# Side-chain choices in a minibinder for the EAF3 MRG domain

The starting design is an 83-residue, four-helix minibinder that sits against a largely helical surface of its target, the MRG domain of chromatin modification-related protein EAF3 from Kluyveromyces lactis.

Target sequence: SHPKIHIKVPISLRSVLVDDWENVTKDRKLVQLPSERPIEHILSQFYADTSNSTSSVVEQAQLSEFLQGIKLYFNLSLGKLLLYRLERIQYAELLKAHSEKQYTEIYGIIHLLRLVTLLPEMMESSNVDDQTAKILVKQCDILLEWIAINIARKNFPVDPYINTSSQYEGVAL

Starting design: MSEKDKGKSSIRRAFDKFIEGLESGSFLEKYIGSPILNLLDALKRAYKKSKDPKERKELIKAIEAVEDQIDFKQFIARAFGLN

In silico complex, binder last:
Amino acid sequence: SHPKIHIKVPISLRSVLVDDWENVTKDRKLVQLPSERPIEHILSQFYADTSNSTSSVVEQAQLSEFLQGIKLYFNLSLGKLLLYRLERIQYAELLKAHSEKQYTEIYGIIHLLRLVTLLPEMMESSNVDDQTAKILVKQCDILLEWIAINIARKNFPVDPYINTSSQYEGVAL
Amino acid sequence: MSEKDKGKSSIRRAFDKFIEGLESGSFLEKYIGSPILNLLDALKRAYKKSKDPKERKELIKAIEAVEDQIDFKQFIARAFGLN
Repeated sequence: SHPKIHIKVPISLRSVLVDDWENVTKDRKLVQLPSERPIEHILSQFYADTSNSTSSVVEQAQLSEFLQGIKLYFNLSLGKLLLYRLERIQYAELLKAHSEKQYTEIYGIIHLLRLVTLLPEMMESSNVDDQTAKILVKQCDILLEWIAINIARKNFPVDPYINTSSQYEGVAL
Repeated sequence: MSEKDKGKSSIRRAFDKFIEGLESGSFLEKYIGSPILNLLDALKRAYKKSKDPKERKELIKAIEAVEDQIDFKQFIARAFGLN
């Protein structure tokens, strides 16, 4: 990678992600899934809110490409990059139980945040050109701010973390 | 540039590059764990297990010192890519 790429992660979302890490890796909890508000719904809502403002045709096209890219990449990367060890059994069980659904129809805001906050590393590692990186950073910043506002206003149901059994832990860890 | 790259927007091509990196394993090598996050994890585990008030106090100090050194971007990269 070349220049360091940064996105603006609101303080409230940093806390969400640190708490997520602690819940799953320290407290042996799992996000309850399927989500009451799947990624598909969240991103559709973001698109509707953002495209209803004064965005241009070019900006709408960039937004659409960004969100389609997010969805595609989430579905392909979830199992490889976005899961803690404890979550692997849950993932396998969901794949069997909901084989007709995309992961963006099963997982919610927490796992989406893991992906979006990882994108600067992806841009650096893939040597994305500076102009494209600038566009992607802008889109990430807008999405993260929108998410933070909607969480603060309680516009999303937040999926709870549930305790795992000793039996589950013994297989998963 | 492959035939499937012709006519794509720069944003779409960026995501194609992310997918290619995922399949080749190059991102996984980059996310080999940060020593500072591994140290933080070990300290927090030791704190949870400790019953000695003096040891717990020293562990809190160590945890706080390590947390002050965390690059949040590195934290995210460590937390997800290699569990």

All structures and outcomes here are a model's predictions, unverified by experiment.

Binder helix 1 lays I11, F15, F18, I19 and L22 along a mostly hydrophobic surface around target Y73. Helix 2 meets target E121 and M122, helix 3 forms salt bridges with target E22 and K26, and helix 4 covers target L17, Y84 and L118. Each design mutates the reference, meaning the best binder so far.

## Design 1

Q: What's the predicted effect of K30→Y + K48→D on binding?

A: Neutral. Binder position 30 loses its salt bridge to target E121, and position 48 its faint contact with target D27. The pose shifts, and both lysines appear dispensable here. The start remains the reference.

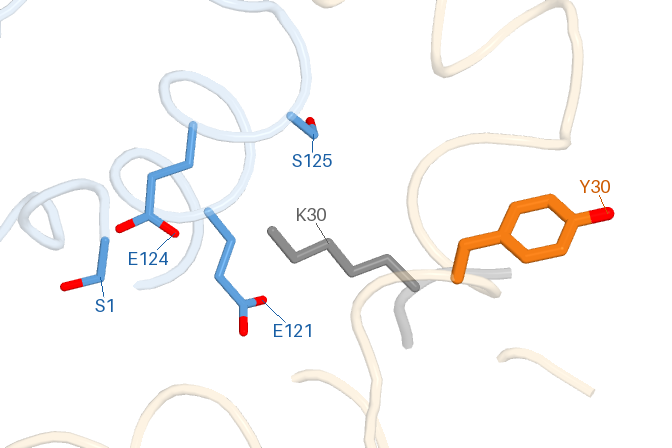
K30→Y near target S1, E121, E124 and S125, with the old side chain gray, the new one orange and target residues blue. These views use one predicted model apiece and draw its polar contacts as dashes; a bond that most other predictions lack is treated as absent in the text.

## Design 2

Q: Is I11→R + F72→W + K73→R expected to gain or lose affinity compared with the reference?

A: It loses predicted affinity, and the binder cannot be placed reliably. Binder I11 normally rests against target I135 and L136, which probably suit a charged arginine poorly, though the other mutations may contribute.

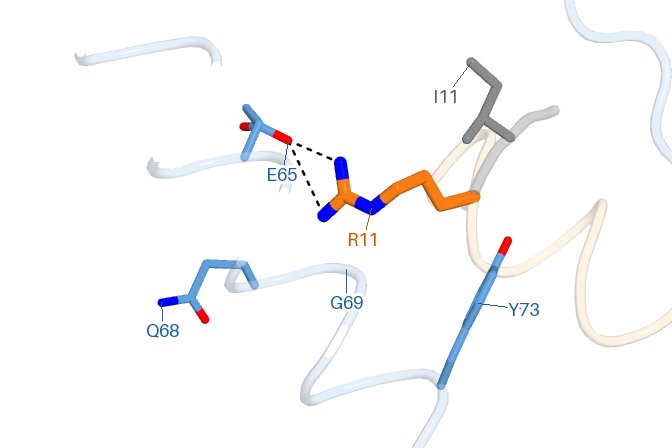
I11→R near target E65, Q68, G69 and Y73, with the old binder overlaid on the new pose.

## Design 3

Q: How does I76→A + N83→E change modelled binding?

A: It leaves binding about as is, so neither mutation is kept. The smaller A76 loses target L17 but still reaches target T117 and L118. Binder E83 trades contact with target Y84 for a salt bridge to target R88 and a backbone hydrogen bond to target R85.

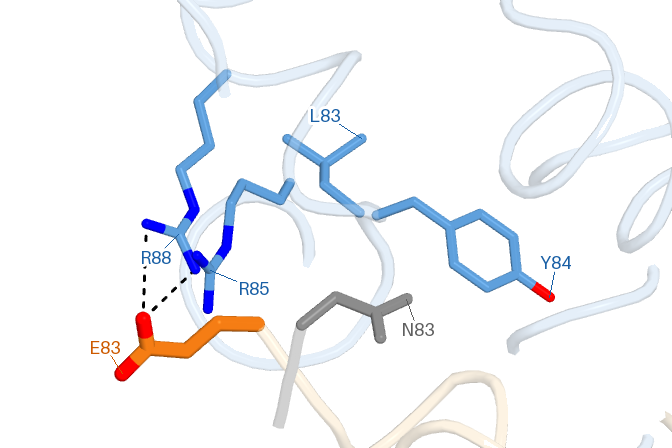
N83→E beside target L83, Y84, R85 and R88.

## Design 4

Q: What's the computed effect of L40→V + I76→S + F80→Y on binding?

A: Negative, with no dependable pose. Polar serine may suit target L17 and L118 less than isoleucine or alanine does. However, tyrosine also adds a hydroxyl to the ring meeting target Y84 and R114, and valine could alter the binder's own packing.

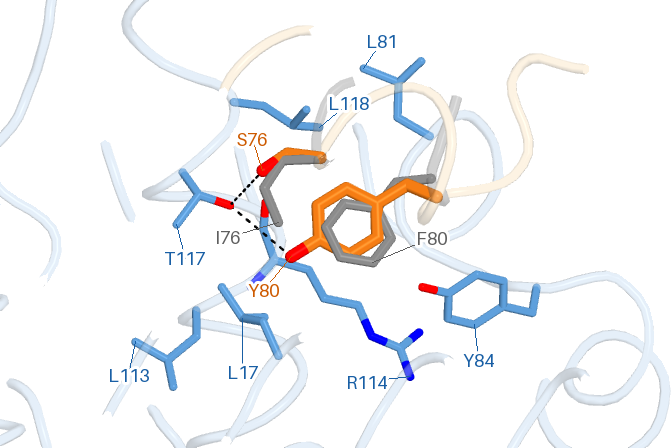
F80→Y and I76→S among target L17, L81, Y84, L113, R114, T117 and L118.

## Design 5

Q: Does F72→D + N83→D gain or lose predicted affinity?

A: It probably loses affinity, and its placement is uncertain. In the reference, binder F72 leans on target V9 and R14, and binder N83 on target Y84. A short, charged aspartate is unlikely to replace the ring's nonpolar surface.

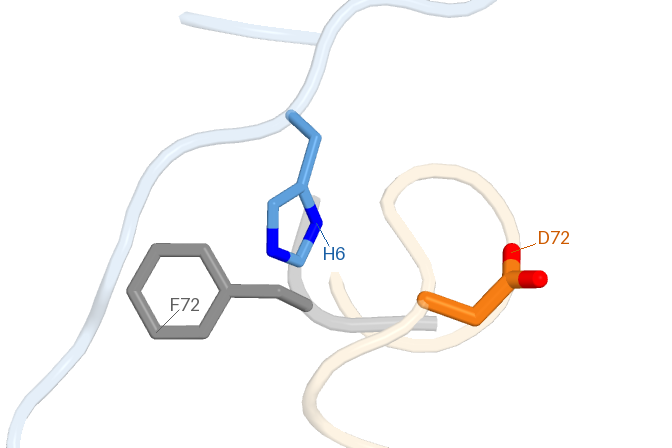
F72→D near target H6, with the old binder overlaid on the new pose.

## Design 6

Q: How is S10→Y + A14→V + F80→Q expected to change binding?

A: It erodes predicted binding, leaving no trustworthy pose. Larger residues at binder positions 10 and 14 may crowd target T132 and V128, while glutamine removes the ring lying against target Y84. These effects cannot be separated.

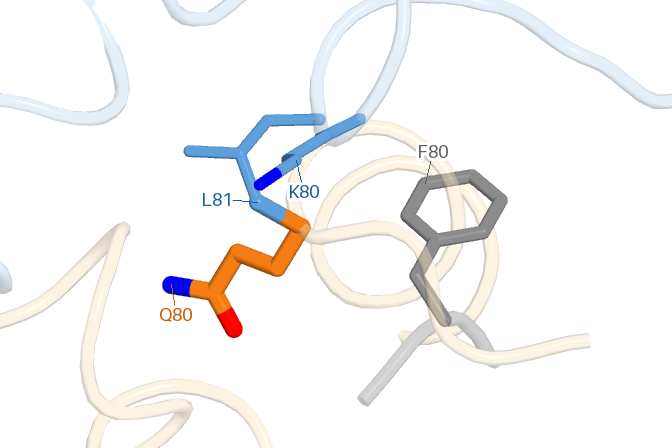
F80→Q near target K80 and L81, with the old binder overlaid on the new pose.

## Design 7

Q: What's the predicted effect of S10→P + I60→K on binding?

A: Strongly positive, making this the reference. Binder P10 still touches target T132, without serine's hydrogen bond, and K60 has no lasting target contact. The pose shifts, adding hydrogen bonds from the binder's I32 backbone to target W21 and from binder N38 to target K26. The gain may come from this repositioning, since contacts at the mutated sites do not explain it.

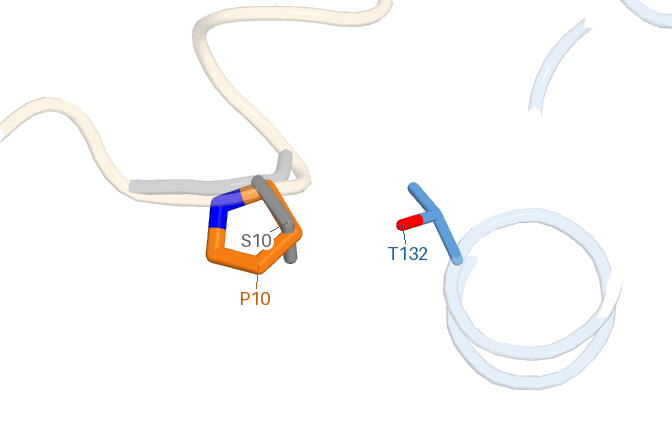
S10→P beside target T132.

## Design 8

Q: Does A14→G + F18→I gain or lose modelled affinity?

A: It loses a great deal. Binder F18 spans target Y73, L119, M122, M123, S126 and V128, whereas isoleucine reaches only the tyrosine and methionines. Binder G14 merely grazes target V128. An underfilled pocket and a helix loosened by glycine are both plausible causes.

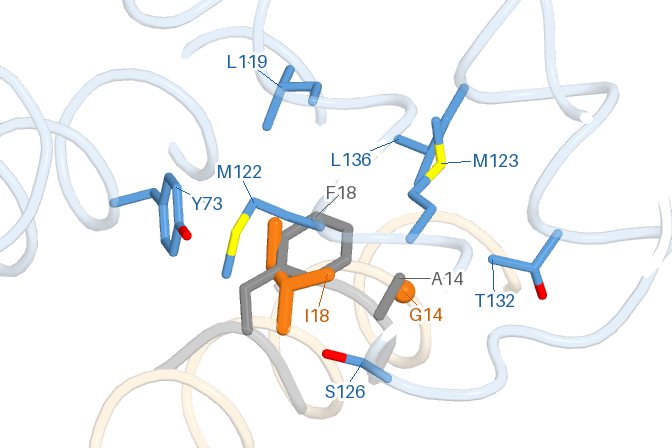
F18→I and A14→G among target Y73, L119, M122, M123, S126, T132 and L136.

## Design 9

Q: Briefly, how does K30→I + L37→M change predicted binding?

A: It erodes binding severely. Binder I30 picks up target S125, but M37 lacks leucine's contact with target W21. The binder moves and loses its hydrogen bonds to target W21 and K26. Whether those losses cause the drop is unclear.

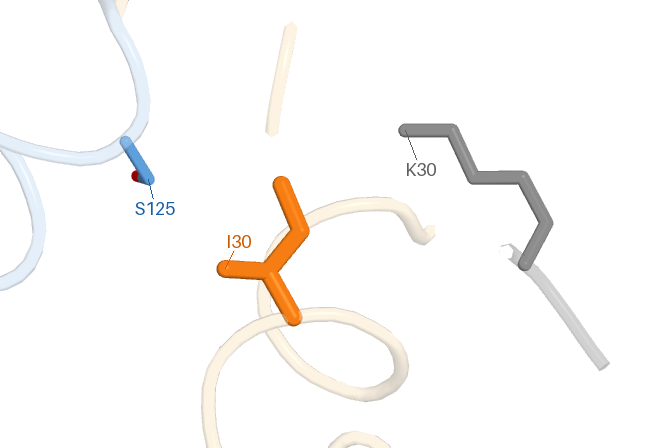
K30→I beside target S125, with the old binder overlaid on the new pose.

## Design 10

Q: What's the computed effect of Y31→K + F72→Y on binding?

A: Neutral, so the reference stands. Binder position 31 leaves target T25 for target L118 and a salt bridge with target E121. Position 72 moves from the patch around target L17 to target W21. These contacts may offset the binder's lost I32 and L37 contacts with that tryptophan.

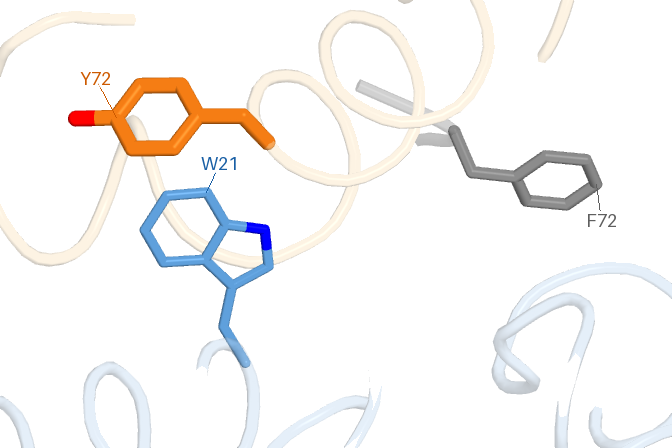
F72→Y beside target W21, with the old binder overlaid on the new pose.

## Design 11

Q: Is F18→M + D41→L predicted to gain or lose affinity?

A: It loses affinity. Binder L41 looks helpful, removing a negative charge near target E22 and touching target V18 and W21. Binder M18, however, misses target S126 and V128, suggesting that a flexible chain fills this pocket less well than a ring.

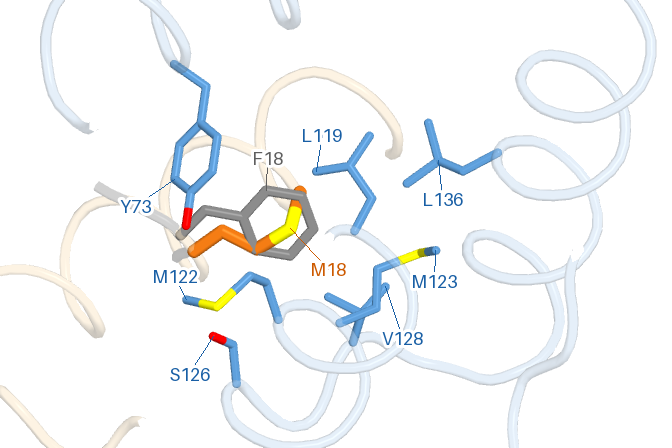
F18→M among target Y73, L119, M122, M123, S126, V128 and L136.

## Design 12

Q: How does F72→Y + F80→L change modelled binding?

A: It leaves binding roughly unchanged and is not carried forward. As the binder resettles, its Y72 again finds target W21, and position 80 exchanges target L82, Y84, R114 and L118 for target V18. Helix 4 seems to have alternative ways to sit.

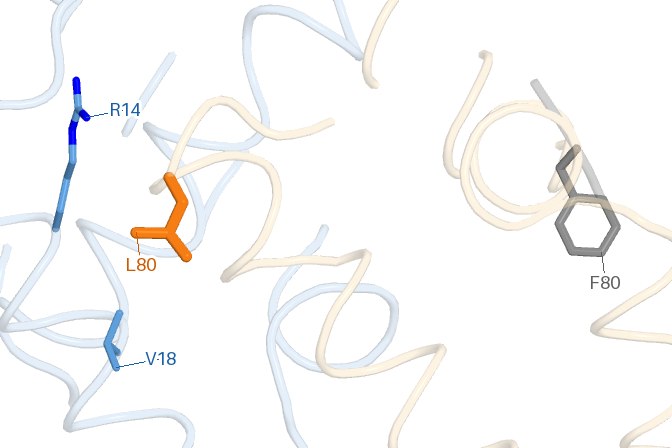
F80→L near target R14 and V18, with the old binder overlaid on the new pose.

## Design 13

Q: What's the expected effect of P10→T + K44→R on binding?

A: Positive, and both mutations enter the reference. Binder T10 touches target T132, as proline does. Binder R44 keeps the salt bridges to target D19 and E22, adding a hydrogen bond to target S15 and contact with target V18. Arginine's broader charged group may explain the gain, although it is not tested alone.

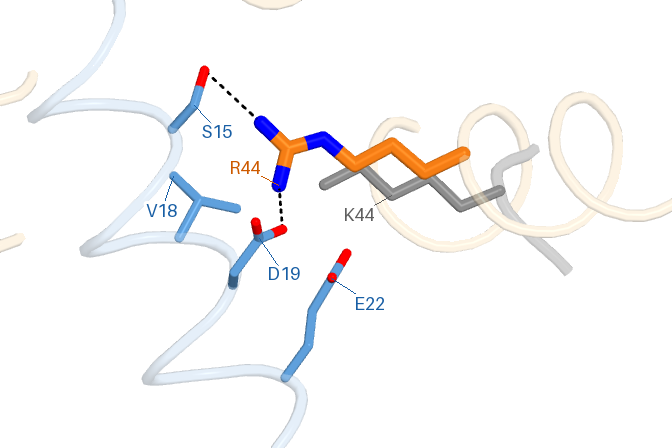
K44→R beside target S15, V18, D19 and E22.

## Design 14

Q: Does E3→K + F18→K + I76→A gain or lose computed affinity?

A: It loses heavily, and no reliable pose emerges. Binder E3 has no stable target contact, and I76→A is tolerated in design 3. Suspicion therefore falls on binder K18, which would bury a charge among target L119, M122 and M123.

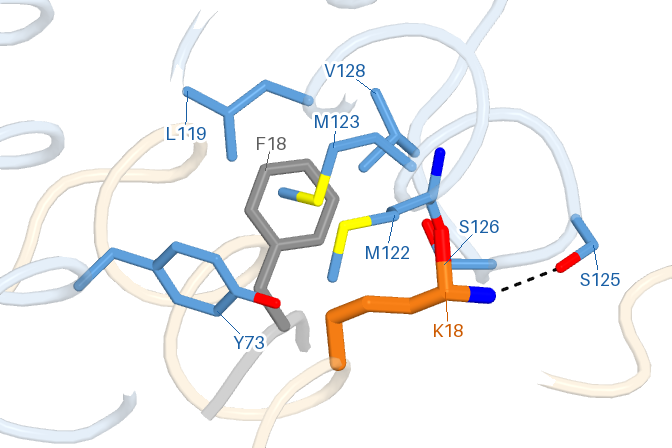
F18→K among target Y73, L119, M122, M123, S125, S126 and V128.

## Design 15

Q: How does D68→N + D71→A change predicted binding?

A: It erodes binding. Neither aspartate holds the target steadily, while binder N68 reaches target T25 and binder A71 reaches target Y84. Yet the pose changes, parting binder R12 from target E65 and binder F18 from target L119. Disturbing helix 1 may outweigh the additions.

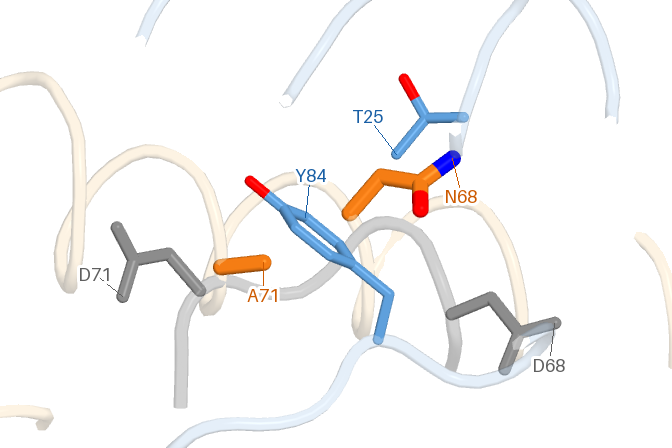
D68→N and D71→A near target T25 and Y84, with the old binder overlaid on the new pose.

## Design 16

Q: What's the modelled effect of Q74→L + R78→P + F80→L on binding?

A: Strongly positive, and this becomes the reference. Binder L74 meets target L118 and binder P78 meets target T117, replacing polar residues that had no steady contact. Binder L80 leaves the patch around target Y84 and only brushes target R14 and V18. In the shifted pose, binder F75 occupies that patch. Better hydrophobic packing of helix 4 is a likely explanation, with no single mutation isolated.

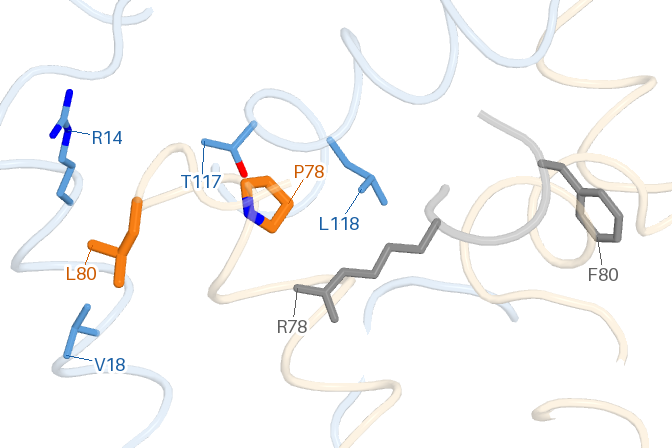
F80→L and R78→P near target R14, V18, T117 and L118, with the old binder overlaid on the new pose.

## Design 17

Q: Does L22→H + E67→S gain or lose predicted affinity?

A: Neither; affinity is about conserved, and the reference stays. Binder H22 retains target Y73, L76, S77 and K80 but loses target L81, suggesting that this partly polar site accepts histidine. Binder S67 gives up the salt bridge to target R85 at little apparent cost.

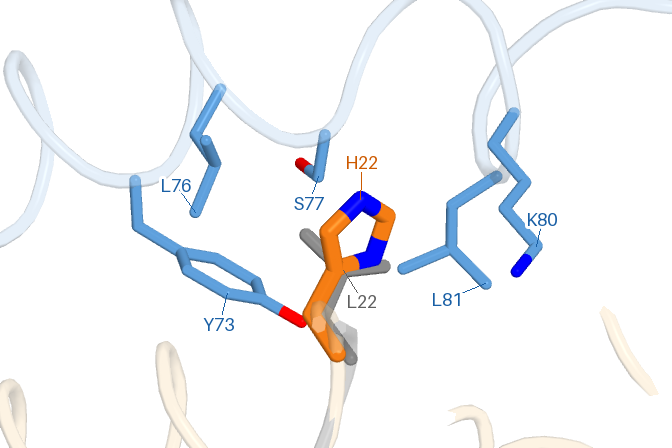
L22→H among target Y73, L76, S77, K80 and L81.

## What the predictions favor

Design 16 is the best overall and ranks far above the start, with a confidently predicted interface. It carries S10→T + K44→R + I60→K + Q74→L + R78→P + F80→L.

Final design: MSEKDKGKSTIRRAFDKFIEGLESGSFLEKYIGSPILNLLDALRRAYKKSKDPKERKELKKAIEAVEDQIDFKLFIAPALGLN

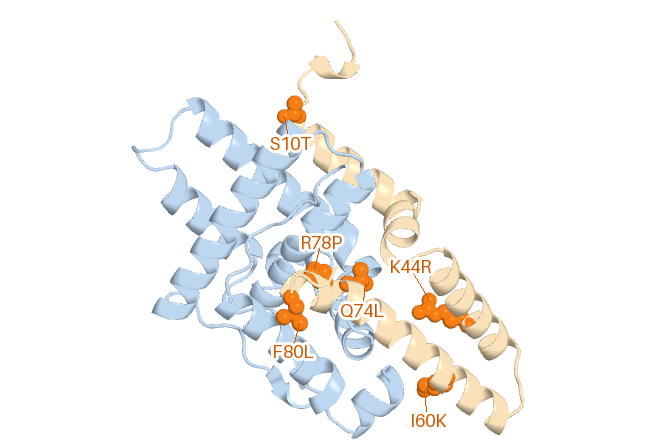
The final complex, with the target pale blue, the binder pale orange and side chains that differ from the start as orange spheres.

The predictions favor a hydrophobic face on binder helix 1, formed by I11, F15, F18, I19 and L22. The case is strongest for phenylalanine at 18, since every design replacing it fares worse, though always alongside other mutations. Position 22 tolerates histidine, while F15 and I19 are supported only by their contacts.

Elsewhere, they favor nonpolar binder residues at 74 and 78 against target L118 and T117, in combination with leucine at 80. Aromatic binder F27 and Y31 also cover target L118, and binder F75 covers target Y84. Arginine at binder position 44 appears to suit the acidic target D19 and E22.

They argue against charge at binder positions 11 and 18, and against assuming that a new contact helps when it comes at the expense of helix 1.